Mutating a nanobody against a glutathione-specific gamma-glutamylcyclotransferase

The target was the glutathione-specific gamma-glutamylcyclotransferase from Rhodospirillales: MTADAIGDASDFWVFGYGSLMWDPCFTVAESSWGIVRGYHRALCILSVRNRGTWEQPGLALGLERGGSCRGRIFRIPPDAVATARAALWAREMPNEAYVPRLLSVRLDDGRRLPALVFVARPGHPQHVSHLPPSAAAIMVAEGRGQYGTALDYLRNVVAHLDGFGIADGPLHRILSLAEAIAGDAATG

The starting nanobody, numbered sequentially along its chain, was: QVQLAESGGGLVQPGGSLRLSCSASGGIDWFLFQGWYRQAPGKQRELVASIINVTRDVTNYADSVKGRFTISRDNVEKRVYLEMNNLKPEDTAVYYCNARVGFRDYWGQGTQVTVSS

Here is the predicted structure of the unmutated complex.
């Protein structure tokens, strides 16, 4: 028996900045709100399967370097960690467009904890930075994949962020532009 | 009215090379998606190579042409190219240029590529 066997069974935390915030794929022992510094939320991942195709790409959320990101942090019970890890990898890693990172999260209650975060992989073919809002809006308005449209995806993202009280002006701007594009196509 | 025009097709021996060019006229000079499709007799049209014109060009290729074909774009000349190397008889098809922005989808008339000894 090692002298290091003291302790805290509550050590696996996951930070969500997108759909994990309302649709975690794992058992949750505890949740809170927090901030990751050094990364911001953006529509920076080409969706070429779930919400688009290579011929008609959509967009999905990723985390890019710079700024900060408010999101939801989850503690996973020790006996569910293996299952949660498998589910997260199946959900987030098939195209390797994300990199799993352990990042410090400052929780609203004052704690600072390391958490697993899936950030955008720099240089990946699906990673696109600094899209002009007009280009992003076209991709959102047009993208359709196996889980539906990129427009419905962004509507759902913005609705949940608003419901959580998380401000994200750039996503709102892209949504407004994409709604206008989709509205024009429907009347034409 | 936007029109796309392909050039550079022809007859070539196996192992040879061709360069296809696509130009656009009619007042639109930026497209989100530009691509080359091909259609052999009796087969469905298939995507061969594409560029998504974002902050950097993002390219994609059909498995059958990876390493042999290269798509590129010239923003000054407003042209898209398909460089085809090490051509094989199975590359024989009519090649079509495609460009998209918004819900607008434009096609060229096609250019024949024939690879035969």
């Amino acid at each position: 028996m090692t002298a290091d066997a003291i302790g805290d069974a509550s050590d696996f935390w996951v930070f969500g900045y997108g759909s994990l915030m309302w649709d975690p794929c794992f058992t949750v022992a505890e949740s809170s709100w927090g901030i990751v510094r050094g990364y911001h939320r953006a529509l920076c991942i080409l969706s070429v399967r779930n919400r688009g195709t290579w011929e008609q790409p959509g967009l999905a959320l990723g985390l890019e370097r710079g700024g900060s990101c408010r999101g939801r942090i989850f503690r996973i019970p020790p006996d569910a960690v293996a299952t949660a890890r498998a589910a997260l990898w199946a959900r987030e890693m098939p195209n390797e467009a994300y990199v799993p990172r352990l990042l410090s999260v400052r929780l609203d209650d004052g704690r600072r904890l390391p958490a697993l975060v899936f950030v955008a992989r720099p240089g990946h073919p699906q990673h696109v930075s600094h899209l002009p809002p007009s280009a992003a809006a076209i991709m959102v308005a047009e993208g359709r994949g196996q889980y539906g449209t990129a427009l419905d995806y962004l509507r759902n993202v913005v609705a949940h962020l608003d419901g959580f009280g998380i401000a994200d002006g750039p996503l709102h701007r892209i949504l407004s532009l994409a709604e206008a594009i989709a509205g024009d196509a429907a009347t034409g | 009215q936007v029109q796309l025009a392909e050039s550079g097709g022809g007859l070539v021996q196996p192992g040879g090379s061709l360069r296809l060019s696509c130009s656009a006229s009619g007042g639109i000079d930026w497209f989100l998606f530009q691509g080359w499709y091909r259609q052999a007799p009796g087969k469905q049209r298939e995507l061969v190579a594409s560029i998504i014109n974002v902050t950097r060009d993002v390219t994609n290729y059909a498995d059958s042409v990876k390493g042999r074909f290269t798509i590129s774009r010239d923003n000054v000349e407003k042209r898209v190219y398909l460089e085809m190397n090490n051509l094989k008889p199975e590359d024989t098809a009519v090649y079509y240029c495609n460009a998209r922005v918004g819900f607008r989808d434009y096609w060229g008339q096609g250019t024949q590529v024939t690879v035969s000894s």

No experiment stands behind the structures or outcomes described here; all are computed predictions.

The first mutant, Arg56→Lys, came out far ahead of the starting design and became the parent. In the binder's CDR2, arginine had hydrogen-bonded to the backbone of target His124 and His127. Lysine kept these bonds and also bonded to the backbone of Pro125 and packed against it, while binder Thr55 gained contact with target Leu131. The compact amino group probably fitted this loop's carbonyls better than the broad guanidinium did.

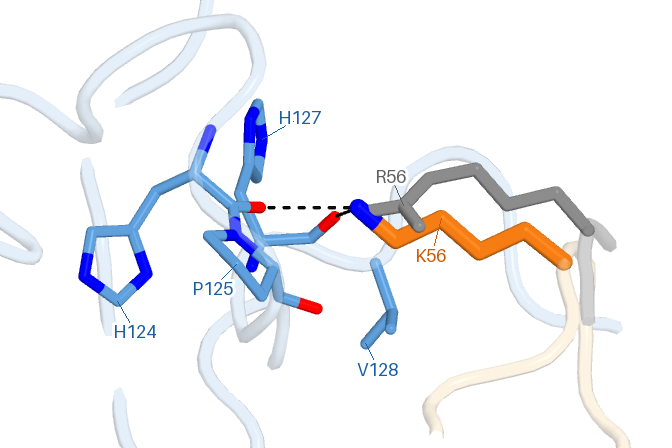
Arg56→Lys beside target His124, Pro125 and His127, with the old side chain gray, the new one orange and target residues blue. Here and below, any dashes link polar atoms that lie close in one sampled model; only those that persist from model to model count as bonds in the text.

Trp30→Phe ranked lower than the parent. The CDR1 tryptophan had rested on Ala135 and Ile138 of the target, whereas phenylalanine only grazed Ile138. The smaller ring apparently could not span this nonpolar patch.

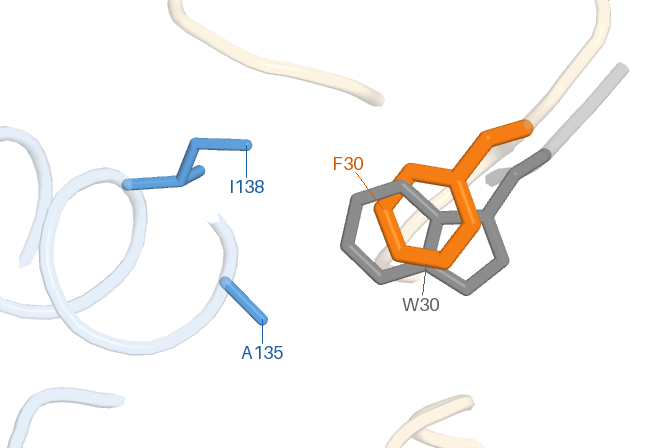
Trp30→Phe near target Ala135 and Ile138.

With Ile52→Glu, the design fell far behind and had no reliable predicted binding mode. This CDR2 isoleucine had sat against target Leu46, Trp54 and Pro57. A carboxylate there would probably lose water without finding a polar partner.

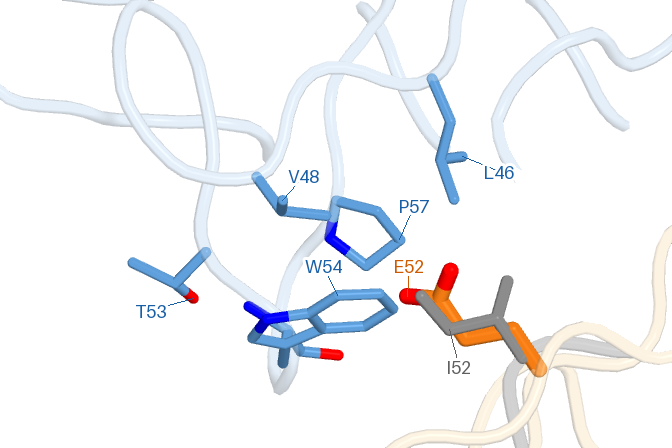
Ile52→Glu, overlaid on the parent's pose, with target Leu46, Trp54 and Pro57.

The double mutant Val58→Ile and Gly102→Leu ranked higher, and both mutations were carried forward. In CDR2, Ile58 covered target Leu46 and Trp54 as valine had. In CDR3, Leu102 preserved glycine's backbone hydrogen bond to target Glu142 and added a side chain against Ile138. Extra nonpolar contact was a plausible cause, though neither mutation was tested alone.

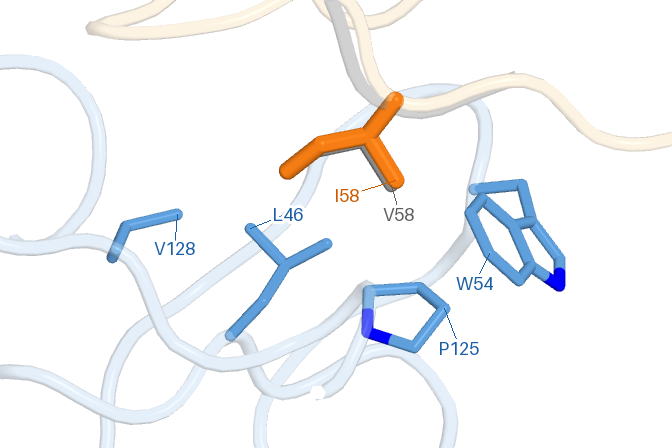
Val58→Ile beside target Leu46 and Trp54.

Combining Val54→Ser with Leu102→Arg put the design far behind, and the complex could not be modelled with confidence. Binder Val54, in CDR2, had nestled among target Val128, Leu131 and Met139, and Leu102 had leaned on Ile138. Both mutations put polar groups against hydrophobic surface, so either could have been responsible.

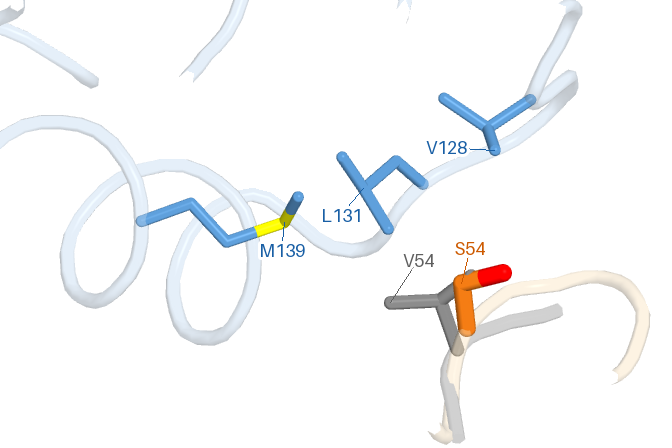
Val54→Ser, overlaid on the parent's pose, with target Val128, Leu131 and Met139.

Val101→Lys with Phe103→Tyr ranked far lower, leaving the binder's placement uncertain. In CDR3, Val101 had only brushed target Glu142, while Phe103 had packed against Ala141, Glu142 and Ala185. The added hydroxyl may have crowded that helical surface, or lysine may have disturbed the binder's loop.

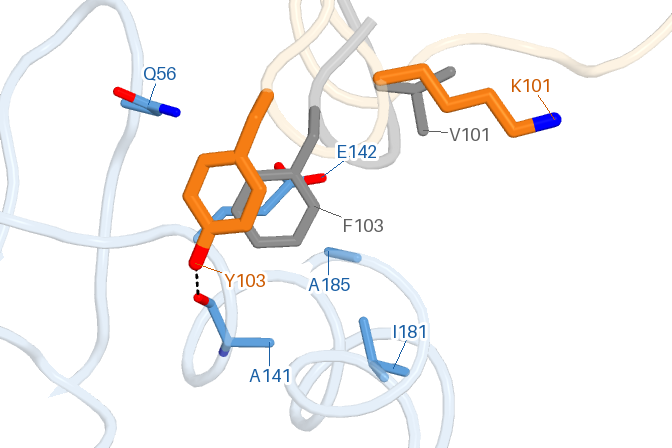
Phe103→Tyr and Val101→Lys with target Ala141, Glu142 and Ala185.

The triple mutant Thr59→Phe, Arg100→Lys and Asp105→Ser came out ahead and became the parent. Binder position 59 remained at the fringe of target Trp54, Lys100 made less contact with target Glu55 than arginine had, and position 105 still had no lasting contact. Elsewhere, the binder's framework Tyr37 gained a hydrogen bond to Glu55. The benefit may therefore have been indirect, and it could not be assigned to one mutation.

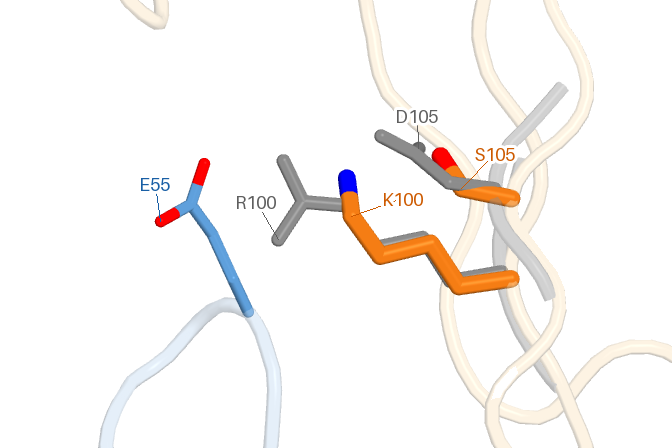
Arg100→Lys and Asp105→Ser with target Glu55.

Ile52→Leu together with Val101→Lys finished far behind. Leucine still met target Trp54 and Pro57, and lysine, like valine, hardly reached Glu142. Binder Ile58, however, lost its contact with target Leu46, suggesting altered packing in CDR2.

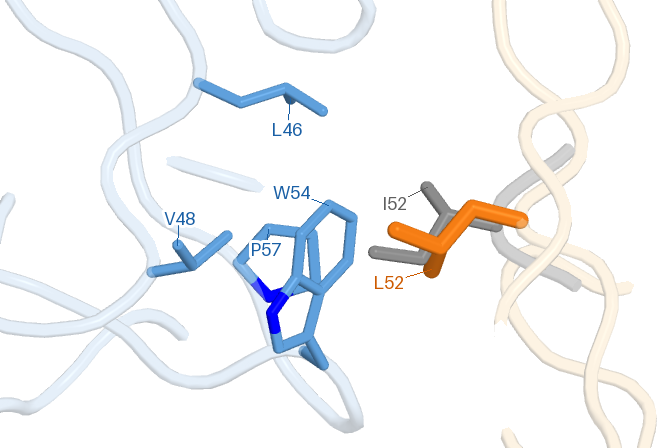
Ile52→Leu among target Leu46, Trp54 and Pro57.

Pairing Ile52→Gln with Leu102→Phe gave a much lower rank and no dependable complex. Glutamine brought a polar amide to the site against target Trp54 and Pro57, and phenylalanine brought a rigid ring to the site against Ile138. The earlier result with glutamate cast suspicion on position 52, but the effects were not separated.

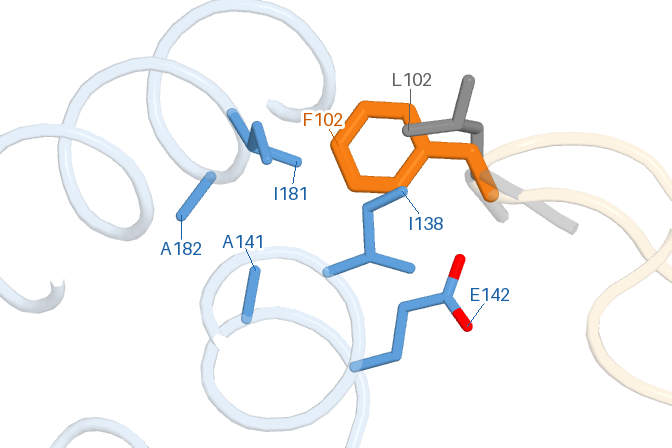
Leu102→Phe, overlaid on the parent's pose, near target Ile138 and Glu142.

Phe103→Asn came out behind in the prediction. Asparagine retained the backbone hydrogen bond and packing with target Glu142 but lost Ala141 and Ala185. The main chain could thus hold its bond without the ring, whose likely contribution was to cover the small alanines.

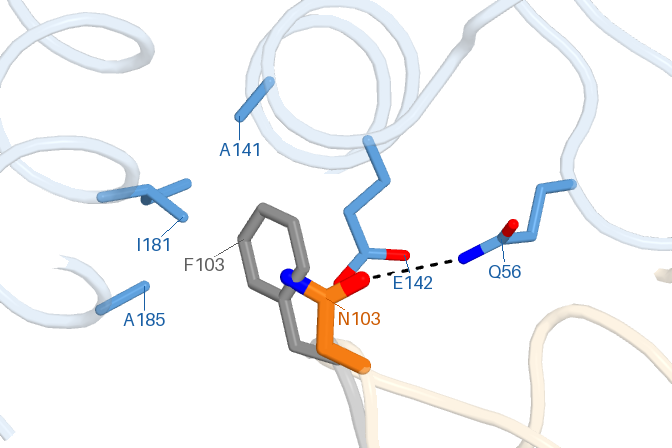
Phe103→Asn with target Ala141, Glu142 and Ala185.

A mutant carrying Leu32→Phe, Val54→Trp and Thr55→Met ranked far lower and could not be placed reliably. In the parent, CDR1 Leu32 had touched target Pro57 and Met139, Val54 had also lain against Met139, and Thr55 had hydrogen-bonded to the backbone of target Ser129. The larger side chains may have overfilled this region, and methionine lacked threonine's hydroxyl.

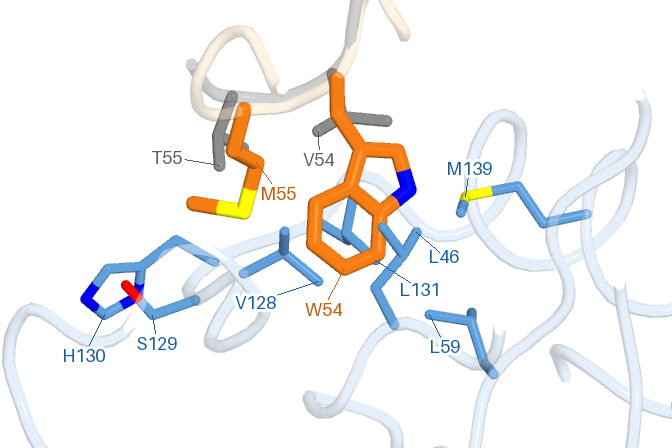
Val54→Trp and Thr55→Met, overlaid on the parent's pose, with target Val128, Ser129, Leu131 and Met139.

On its own, Val54→Asn dropped far behind, with no convincing binding mode. Asparagine is close to valine in size but poorly suited to the greasy side chains of target Val128, Leu131 and Met139. Taken with the serine and tryptophan mutants, this suggested a need for a residue both small and nonpolar.

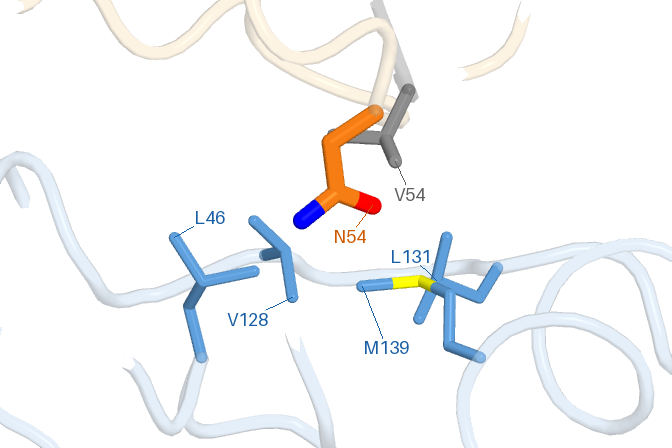
Val54→Asn, overlaid on the parent's pose, among target Val128, Leu131 and Met139.

Leu32→Gln likewise ranked far lower, and its complex was too uncertain to interpret. Leucine had bridged target Pro57 and Met139, neither of which offers a good side-chain partner for an amide. Loss of that hydrophobic bridge was the likely cause.

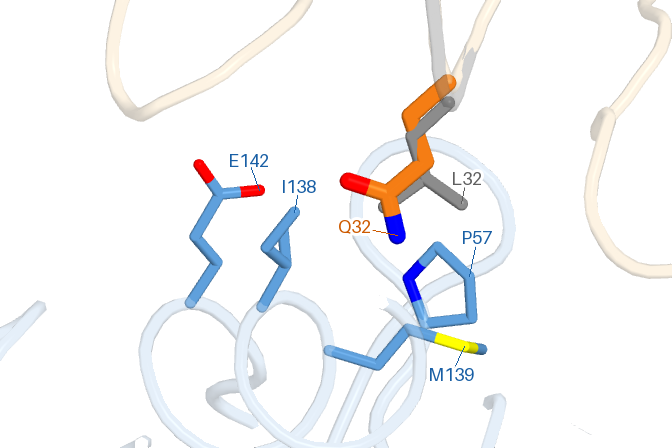
Leu32→Gln near target Pro57 and Met139.

Gln34→Glu, combined with the reversions Lys56→Arg and Phe59→Thr, came out behind. Binder position 34 had no persistent contact in either form, and Thr59 lost the faint touch on target Trp54. Arg56 bonded to the backbone of target His124, Pro125 and His127 but no longer packed on Pro125. This agreed with the earlier preference for lysine, although the other mutations may have contributed.

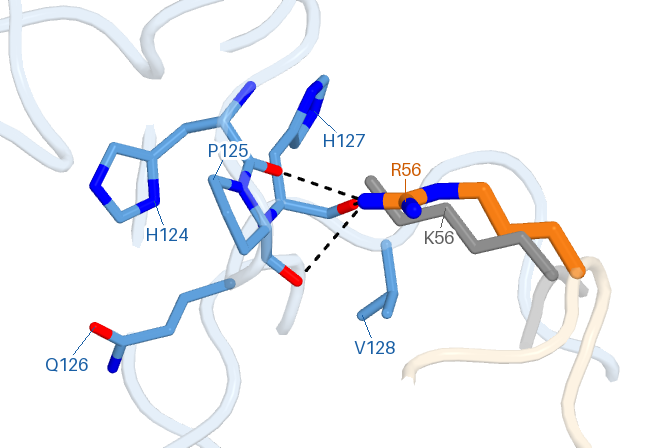
Lys56→Arg beside target His124, Pro125 and His127.

Ile52→Leu alone ranked far lower. Leucine kept target Trp54 and Pro57 and even reached Leu46, but binder Ile58 again lost its own contact with Leu46. This mutation was therefore enough to produce a large setback without Val101→Lys. Hydrophobicity did not suffice, and isoleucine's β-branched shape probably let the binder's side chains pack together properly.

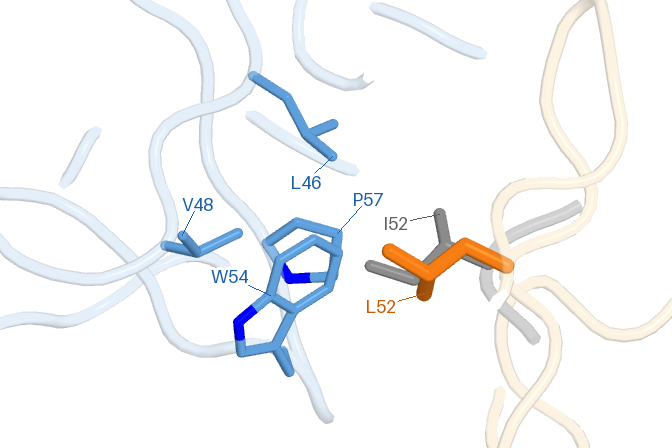
Ile52→Leu as a single mutation, with target Leu46, Trp54 and Pro57.

Phe33→Tyr fell behind the parent. Both rings, in CDR1, packed against target Trp54 and Glu55, so the contacts did not explain the difference.

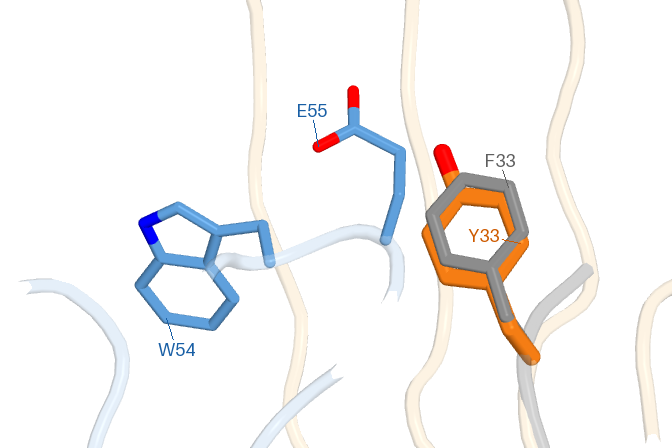
Phe33→Tyr against target Trp54 and Glu55.

The combination of Phe33→Val, Thr55→Phe and Leu102→Tyr came out far behind, without a trustworthy model of the complex. It removed the ring against target Trp54 and Glu55, replaced the threonine bonded to target Ser129, and added bulk beside Ile138. Any of these could have upset the fit.

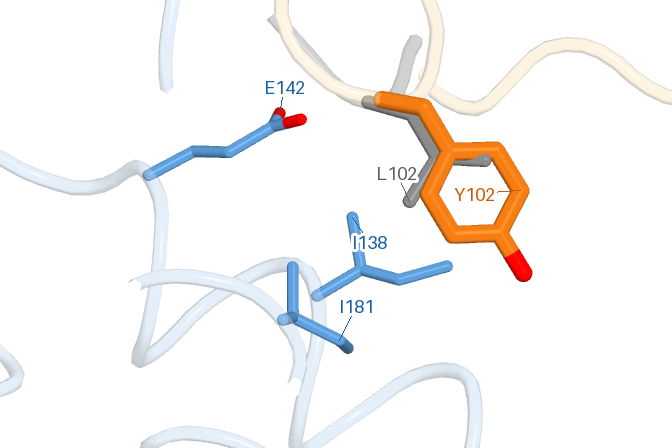
Leu102→Tyr near target Ile138 and Glu142.

Phe33→Asn with Lys100→Arg and Val101→Asn also ranked far lower, and no clear binding mode emerged. Binder Lys100 and Val101 had been only marginally in contact with target Glu55 and Glu142, respectively. Losing the Phe33 ring from target Trp54 was the most obvious suspect, but the CDR3 mutations could not be excluded.

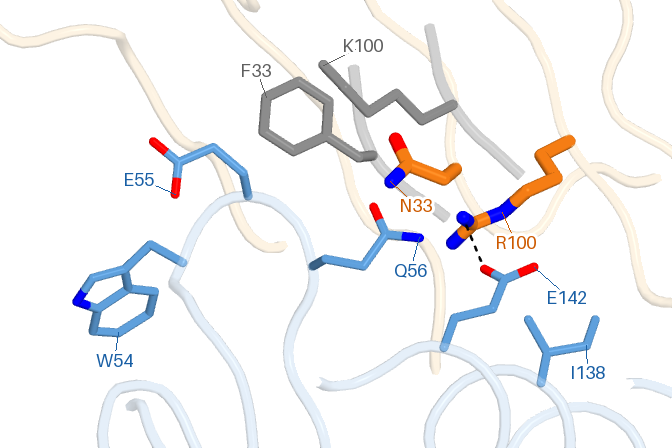
Phe33→Asn and Lys100→Arg with target Trp54 and Glu55.

The best design carried Arg56→Lys, Val58→Ile, Thr59→Phe, Arg100→Lys, Gly102→Leu and Asp105→Ser. It ranked far higher than the starting nanobody and had a confidently predicted interface.

Its sequence was: QVQLAESGGGLVQPGGSLRLSCSASGGIDWFLFQGWYRQAPGKQRELVASIINVTKDIFNYADSVKGRFTISRDNVEKRVYLEMNNLKPEDTAVYYCNAKVLFRSYWGQGTQVTVSS

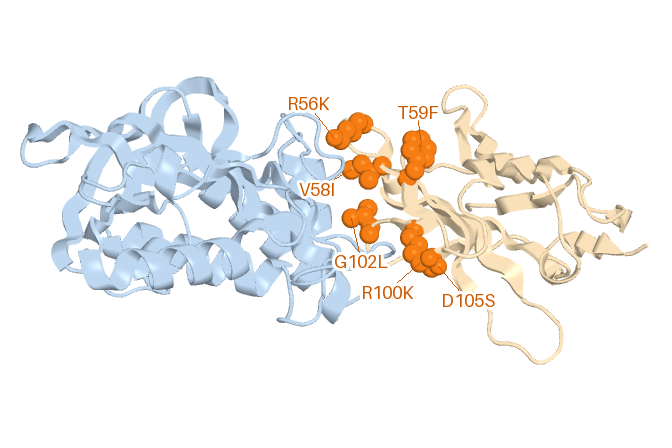
The final complex, with the target pale blue, the binder pale orange and side chains that differ from the start shown as orange spheres.

The predictions favored a binder that covered this target's nonpolar patches with closely fitted side chains. These were isoleucine at binder position 52 against target Trp54 and Pro57, small nonpolar Val54 among target Val128, Leu131 and Met139, and Leu32 between target Pro57 and Met139. Aromatic residues were preferred at the binder's Trp30, on Ile138; Phe33, on target Trp54 and Glu55; and Phe103, on Ala141 and Ala185. Binder Ile58 and Leu102, favored as a pair, covered target Leu46 and Ile138.

The favored polar contacts ran from binder Lys56 to the target backbone at His124, Pro125 and His127, from Thr55 to the backbone of Ser129, from Tyr37 to Glu55, and from the CDR3 backbone to Glu142. The predictions argued against polar side chains at binder positions 32, 52 and 54, and against smaller residues at 30 and 103. Even conservative mutations, such as leucine at 52 or tyrosine at 33, were disfavored, so side-chain shape needed as much attention as chemical class.